The target is a HIT domain-containing protein from Alphaproteobacteria.

Target sequence: MLYDPNNVFAKILRKELPCKKVYEDDYVLSFYTLEPKAPVHVLVIPKVEAVSFHEFCAGNDPEYIGNFFKSVRKTVDMLDLPNGYRIVANTGKDSGQTVFHFHVHIIGGKILGDEMPE

Starting minibinder sequence: SMRERAMAAAREAIRLAAEAGDEDIEGEARKVLRTIEEGRVKTEGMLEYFKKFMEAVAKALREKVRRQRQ

Folding the sequences together gives this model.
Amino acid sequence: MLYDPNNVFAKILRKELPCKKVYEDDYVLSFYTLEPKAPVHVLVIPKVEAVSFHEFCAGNDPEYIGNFFKSVRKTVDMLDLPNGYRIVANTGKDSGQTVFHFHVHIIGGKILGDEMPE
Amino acid sequence: SMRERAMAAAREAIRLAAEAGDEDIEGEARKVLRTIEEGRVKTEGMLEYFKKFMEAVAKALREKVRRQRQ
């Protein structure tokens, strides 16, 4: 799958669409989802073009990848989740990925239940 | 109410996305409408944000539709 620069997250990065920002640095833009599954549900996106986790890891060096995940932690620090949270990255249709710009979910603010399918 | 205005903005974005043939945006706008309808947006501030987001989408789509019809 090729990266489509007209996806919603690419437009948010270019400021063609608004977001409710949580945190931003050289590696990430973090903002509240329009489809919350919990009282706190935030998306963290890299500022590089990658369709999903596979392309993000294949296309960037280890230091950049590490700094991205450090910025995921910085986003969590902004979100007052002392009782825990879930980090999720969905890849492809079996996982429910519908925006093909790599993003990590931070989900919390309530008891989330068992993540394992039966 | 703000909920009603946010839903109206989402419905307009859906209509314009369909007219423009933009299936990705249409799908995203339908998900936003469902989120609002199901009561999953809890505060007036978040509802206002959803409305403004859908209005920005609709604005971009109106320009796209206008260019397609010229």

Nothing here is measured in the laboratory: the structures and the effects on binding are all computational predictions.

The first step puts leucine in place of the binder's Phe50. Set against the starting sequence, which serves as the working design, this variant is a weaker predicted binder. Phe50 sits on helix 3 and rests against the target's Leu34. Leucine is also hydrophobic, but it may not cover that surface as the broad ring does. The variant has no reliable modelled position on the target, so this remains an inference, and Phe50 stays.

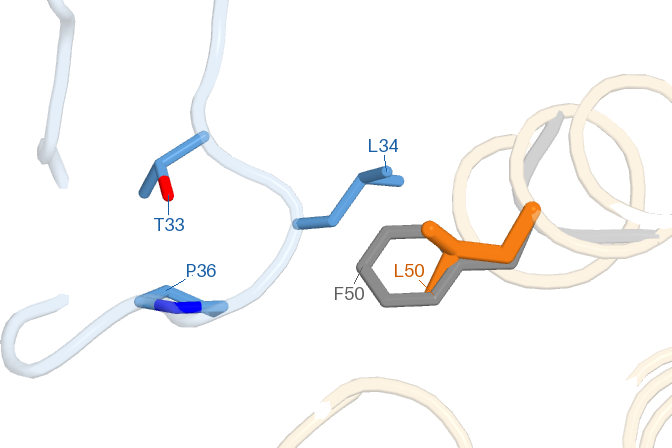
Leucine (orange) in place of the binder's Phe50 (gray), overlaid on the working design's pose, with target residues Thr33, Leu34 and Pro36 in blue. In every panel, a dashed line is a polar contact in that particular model; some don't hold up in repeat predictions, and the text doesn't count them.

Next comes phenylalanine in place of Arg40, in a binder loop, and we'd expect binding to be weaker than the working design's. Arg40 lies near the target's Lys37, a like charge, but also hydrogen-bonds to the backbone of the target's Pro36. Phenylalanine can do neither. Its own contacts are uncertain, but the bond may be worth more than the repulsion costs. Arg40 is kept.

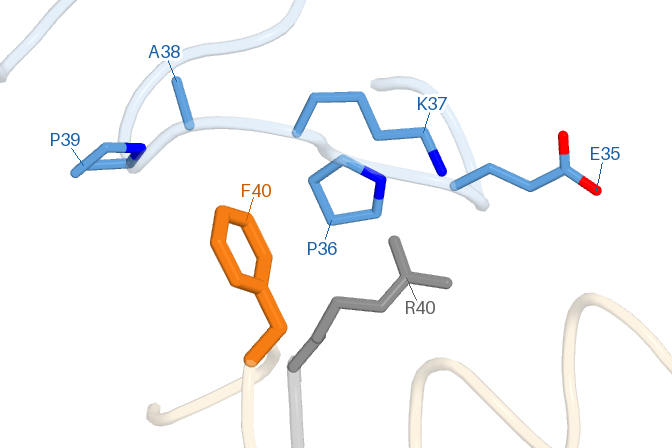
Phenylalanine in place of the binder's Arg40, beside the target's stretch from Glu35 to Pro39.

With isoleucine in place of the binder's Tyr49, the variant is predicted to bind more weakly than the working design. From helix 3, Tyr49 lies against the target's Cys19, Lys20 and Leu34 and hydrogen-bonds to the backbone of that lysine. No dependable complex emerges for isoleucine, which is shorter, has no hydroxyl and probably cannot do both jobs. The edit is dropped.

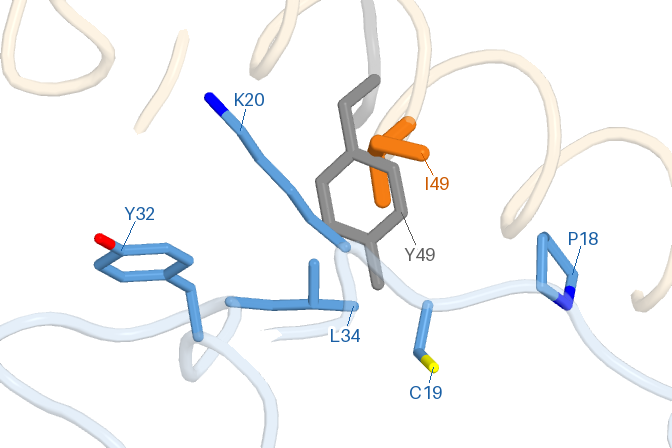
Isoleucine in place of the binder's Tyr49, with target residues Cys19, Lys20 and Leu34.

If the binder is given tryptophan in place of Phe53, it is expected to bind the target worse. Phe53, also on helix 3, nestles among the target's Ile12, Leu17, Pro18 and Leu34. This hydrophobic cluster may have too little room for a double ring, although the variant's placement is too uncertain to show a clash. Phe53 remains.

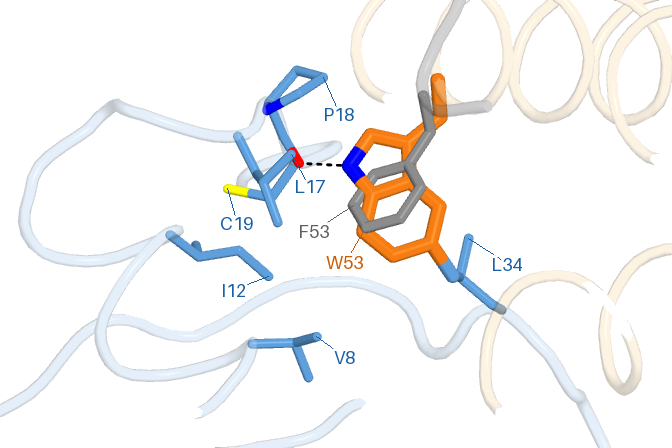
Tryptophan in place of the binder's Phe53, among target residues Ile12, Leu17, Pro18 and Leu34.

On helix 2, the variant with leucine in place of Lys31 is a weaker predicted binder than the working design. Lys31 runs alongside the target's Glu35 and hydrogen-bonds to the target's Thr98. Where leucine would settle is unclear, but it has neither a positive charge nor a hydrogen-bonding tip, and so seems less suited to this polar spot. The lysine stays.

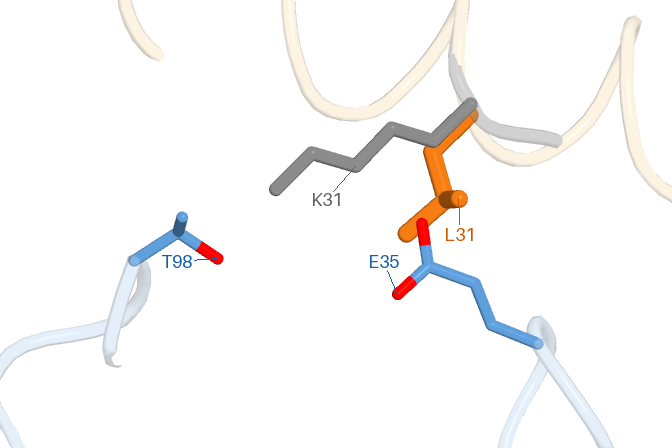
Leucine in place of the binder's Lys31, overlaid on the working design's pose, near target residues Glu35 and Thr98.

For lysine in place of the binder's Met46, we'd expect binding to be much weaker than the working design's. This helix 3 methionine leans on the target's Lys20. The variant cannot be placed with confidence, but a plausible explanation is that the edit trades a neutral packing partner for a positive charge next to another positive charge. Met46 is retained.

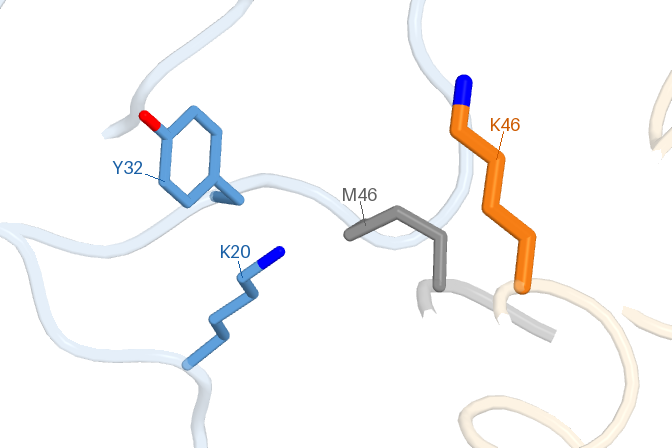
Lysine in place of the binder's Met46, with target residues Lys20 and Tyr32.

The next step tries asparagine in place of the binder's Tyr49, and the variant is computed to bind far more weakly than the working design. Its contacts are unresolved. Asparagine can form hydrogen bonds, but offers little surface to the target's Cys19, Lys20 and Leu34. Since isoleucine costs less, nonpolar bulk appears to matter here, and tyrosine stays.

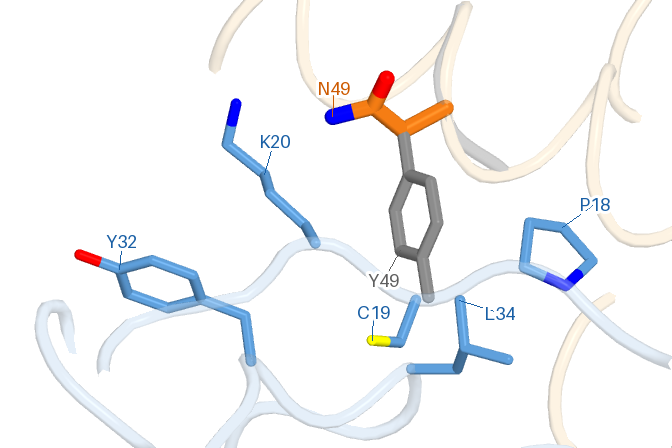
Asparagine in place of the binder's Tyr49, overlaid on the working design's pose, with target residues Cys19, Lys20 and Leu34.

Given both glutamate in place of Ile25 and glutamate in place of Tyr49, the binder is predicted to bind much worse. Ile25, on helix 2, only grazes the target's Val8 and Lys11, whereas Tyr49 is firmly engaged. Both edits bring charge toward partly nonpolar surfaces, where shedding water is costly. With two simultaneous changes and no trustworthy structure, the loss cannot be assigned to either, and neither is kept.

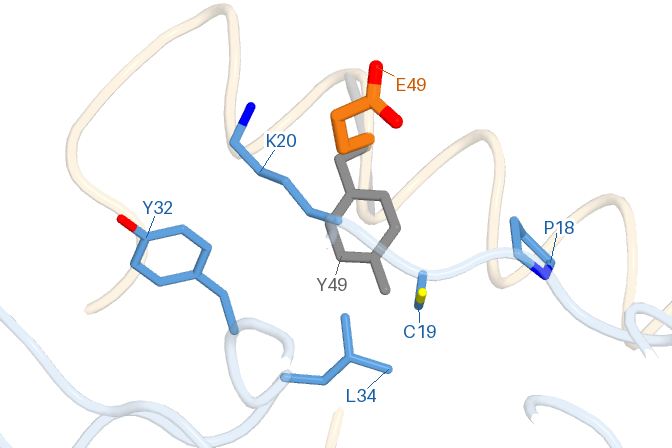
Glutamate in place of the binder's Tyr49, overlaid on the working design's pose, with target residues Cys19, Lys20 and Leu34.

The variant with histidine in place of Lys31, set against the working design, is a weaker predicted binder. Histidine is polar, but shorter than lysine and mostly uncharged at neutral pH. Its arrangement is uncertain, yet together with the leucine result this suggests that reach or positive charge helps near the target's Glu35 and Thr98. Lys31 again stays.

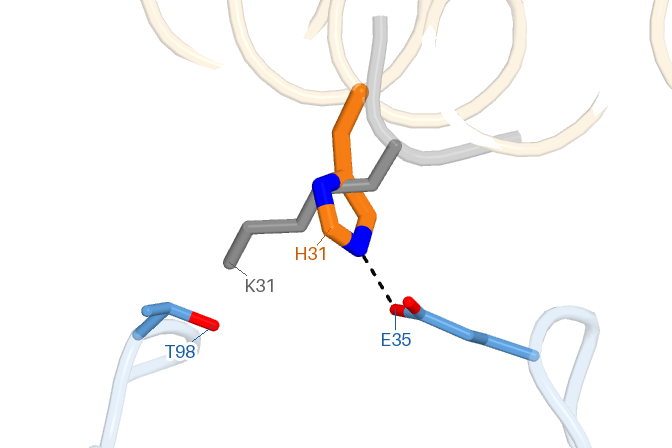
Histidine in place of the binder's Lys31, near target residues Glu35 and Thr98.

For serine in place of the binder's Tyr49, we'd expect binding to fall far below the working design's. Serine keeps a hydroxyl but lacks the ring that carries it out to the backbone of the target's Lys20. The model offers no firm placement, though the loss fits the idea that this position needs a large packing surface. The edit is set aside.

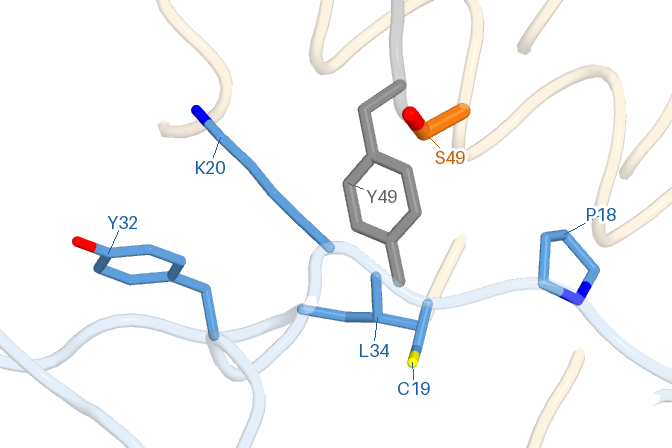
Serine in place of the binder's Tyr49, with target residues Pro18, Cys19, Lys20, Tyr32 and Leu34.

With aspartate in place of the binder's Phe53, the variant is predicted to bind much more weakly than the working design. No convincing bound arrangement is found. A short, charged side chain would presumably leave the space among the target's Ile12, Leu17, Pro18 and Leu34 unfilled and would resist burial there. Alongside the tryptophan result, this suggests that both size and hydrophobicity count. Phe53 is kept.

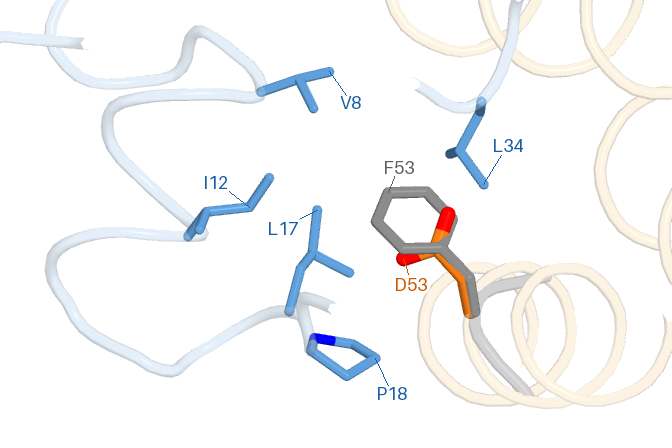
Aspartate in place of the binder's Phe53, overlaid on the working design's pose, among target residues Ile12, Leu17, Pro18 and Leu34.

If the binder is given glutamine in place of Asp24, it is expected to bind the target better. Asp24, on helix 2, holds a negative charge close to the target's Asp4. The neutral glutamine makes only glancing contact with the target's Thr98, so the gain probably comes more from relieving repulsion than from new packing. Gln24 enters the working design.

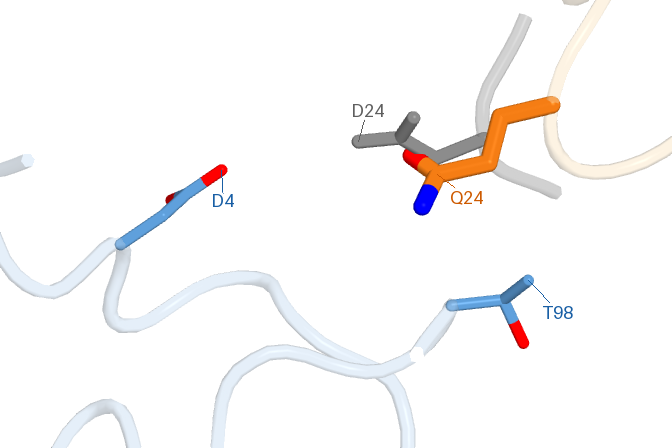
Glutamine in place of the binder's Asp24, with target residues Asp4 and Thr98.

Set against this updated working design, the variant with phenylalanine in place of Ile25 is a far stronger predicted binder. Ile25 has no consistent target contact in that design, whereas phenylalanine reaches the target's Val8, Lys11 and Leu17. The binder's neighbouring Gln24 also gains hydrogen bonds to the target backbone at Asn6 and Val8, and settles against Asn7. The larger ring seems to bridge a gap and help seat this part of helix 2. Phe25 is carried forward.

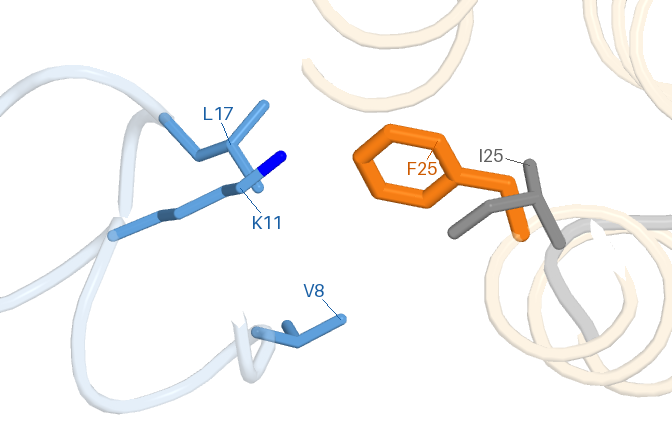
Phenylalanine in place of the binder's Ile25, with target residues Val8, Lys11 and Leu17.

The next step pairs alanine in place of Gln24 with tyrosine in place of Phe50, and we'd expect much weaker binding than the working design's. Alanine loses the glutamine's backbone hydrogen bonds and its packing against the target's Asn7 and Val8. Tyrosine still touches the target's Leu34 and adds a hydrogen bond to its backbone. Elsewhere, binder Tyr49 picks up target Pro18, while binder Met46 loses contact with target Tyr32. Removing Gln24 is a plausible cause, but the step does not separate the two edits. Both are discarded.

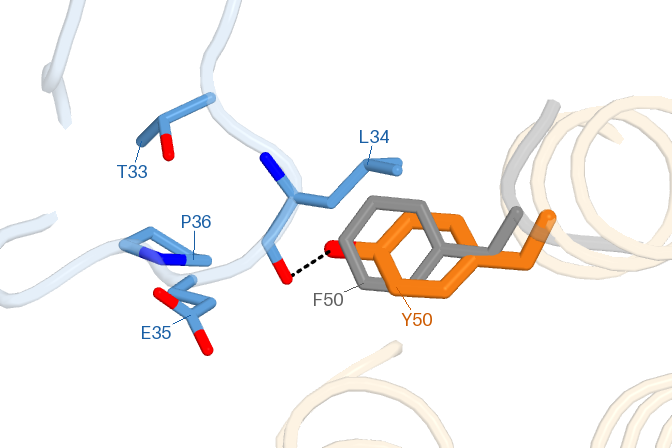
Tyrosine in place of the binder's Phe50, beside target residues Thr33, Leu34, Glu35 and Pro36.

With leucine in place of Glu28 on helix 2, the variant is predicted to bind more tightly than the working design. Glu28 rests against the target's Val8, while leucine joins the side chains around the target's Leu34. Contact with Val8 also passes from the binder's Phe25 to its Phe53. A nonpolar residue probably suits these surroundings better, and it removes a charge that lies near the target's Glu35 in the starting model. Leu28 is adopted.

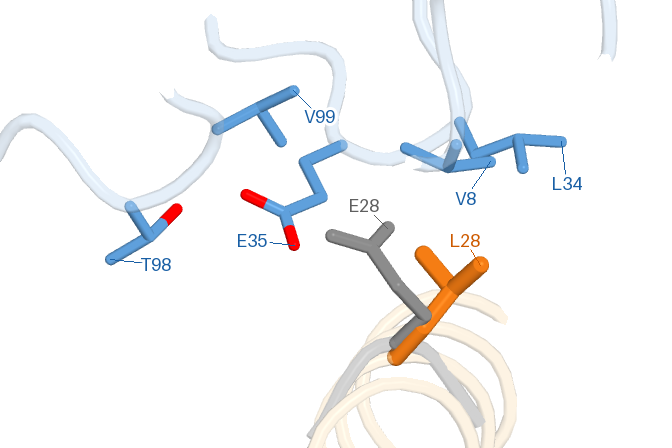
Leucine in place of the binder's Glu28, with target residues Val8, Leu34 and Glu35.

Given leucine in place of Val57 and leucine in place of Ala60, both on helix 3, the binder is expected to bind better than the working design. Position 57 only brushes the target's Leu17 before and after, but Leu60 presses against it where alanine has no lasting contact. The target's Val8 returns from binder Phe53 to binder Phe25. The extra reach at position 60 could explain the gain, though neither edit is tested alone. Both are kept.

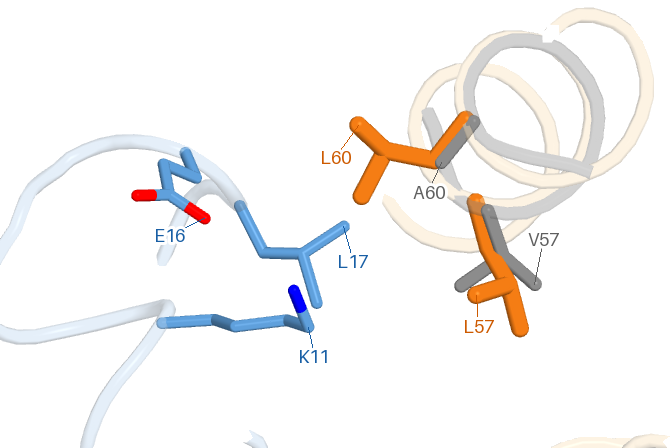
Leucines in place of the binder's Val57 and Ala60, with target residues Lys11, Glu16 and Leu17.

The best design overall carries Gln24, Phe25, Leu28, Leu57 and Leu60, and is predicted to bind far better than the start.

Its sequence is: SMRERAMAAAREAIRLAAEAGDEQFEGLARKVLRTIEEGRVKTEGMLEYFKKFMEALAKLLREKVRRQRQ

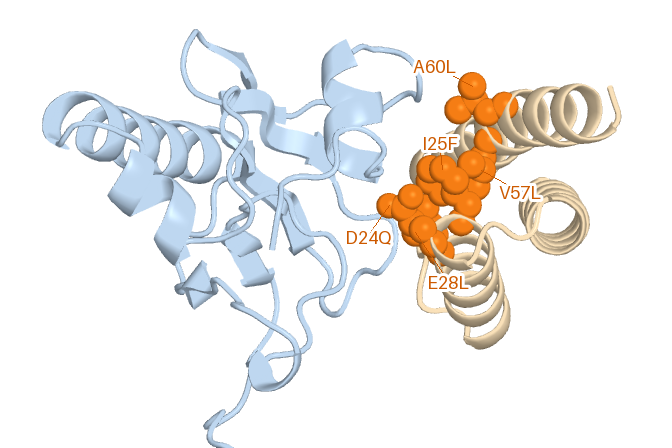
The whole final complex, with the target in pale blue, the binder in pale orange and the side chains that differ from the start as orange spheres.

For this target, the predictions favor a binder whose helices 2 and 3 cover the hydrophobic surface formed by the target's Val8, Ile12, Leu17, Pro18 and Leu34. Aromatic side chains carry that interface: phenylalanine at binder positions 25, 50 and 53, and tyrosine at 49. Leucine at 28 adds to it, as does the leucine pair at 57 and 60. Around the edge, the favored binder residues are a neutral Gln24 and a long Arg40, both able to hydrogen-bond to the target backbone, together with Lys31 beside the target's Glu35 and an uncharged Met46 against its Lys20.

The predictions argue against negative charge at binder positions 24, 28 and 53, positive charge at 46, and small polar residues at 49. They also discourage adding hydrophobicity or bulk indiscriminately, since leucine at 31, phenylalanine at 40 and tryptophan at 53 all lower predicted binding. Larger nonpolar side chains fare best where the existing one falls short of a nonpolar patch on the target.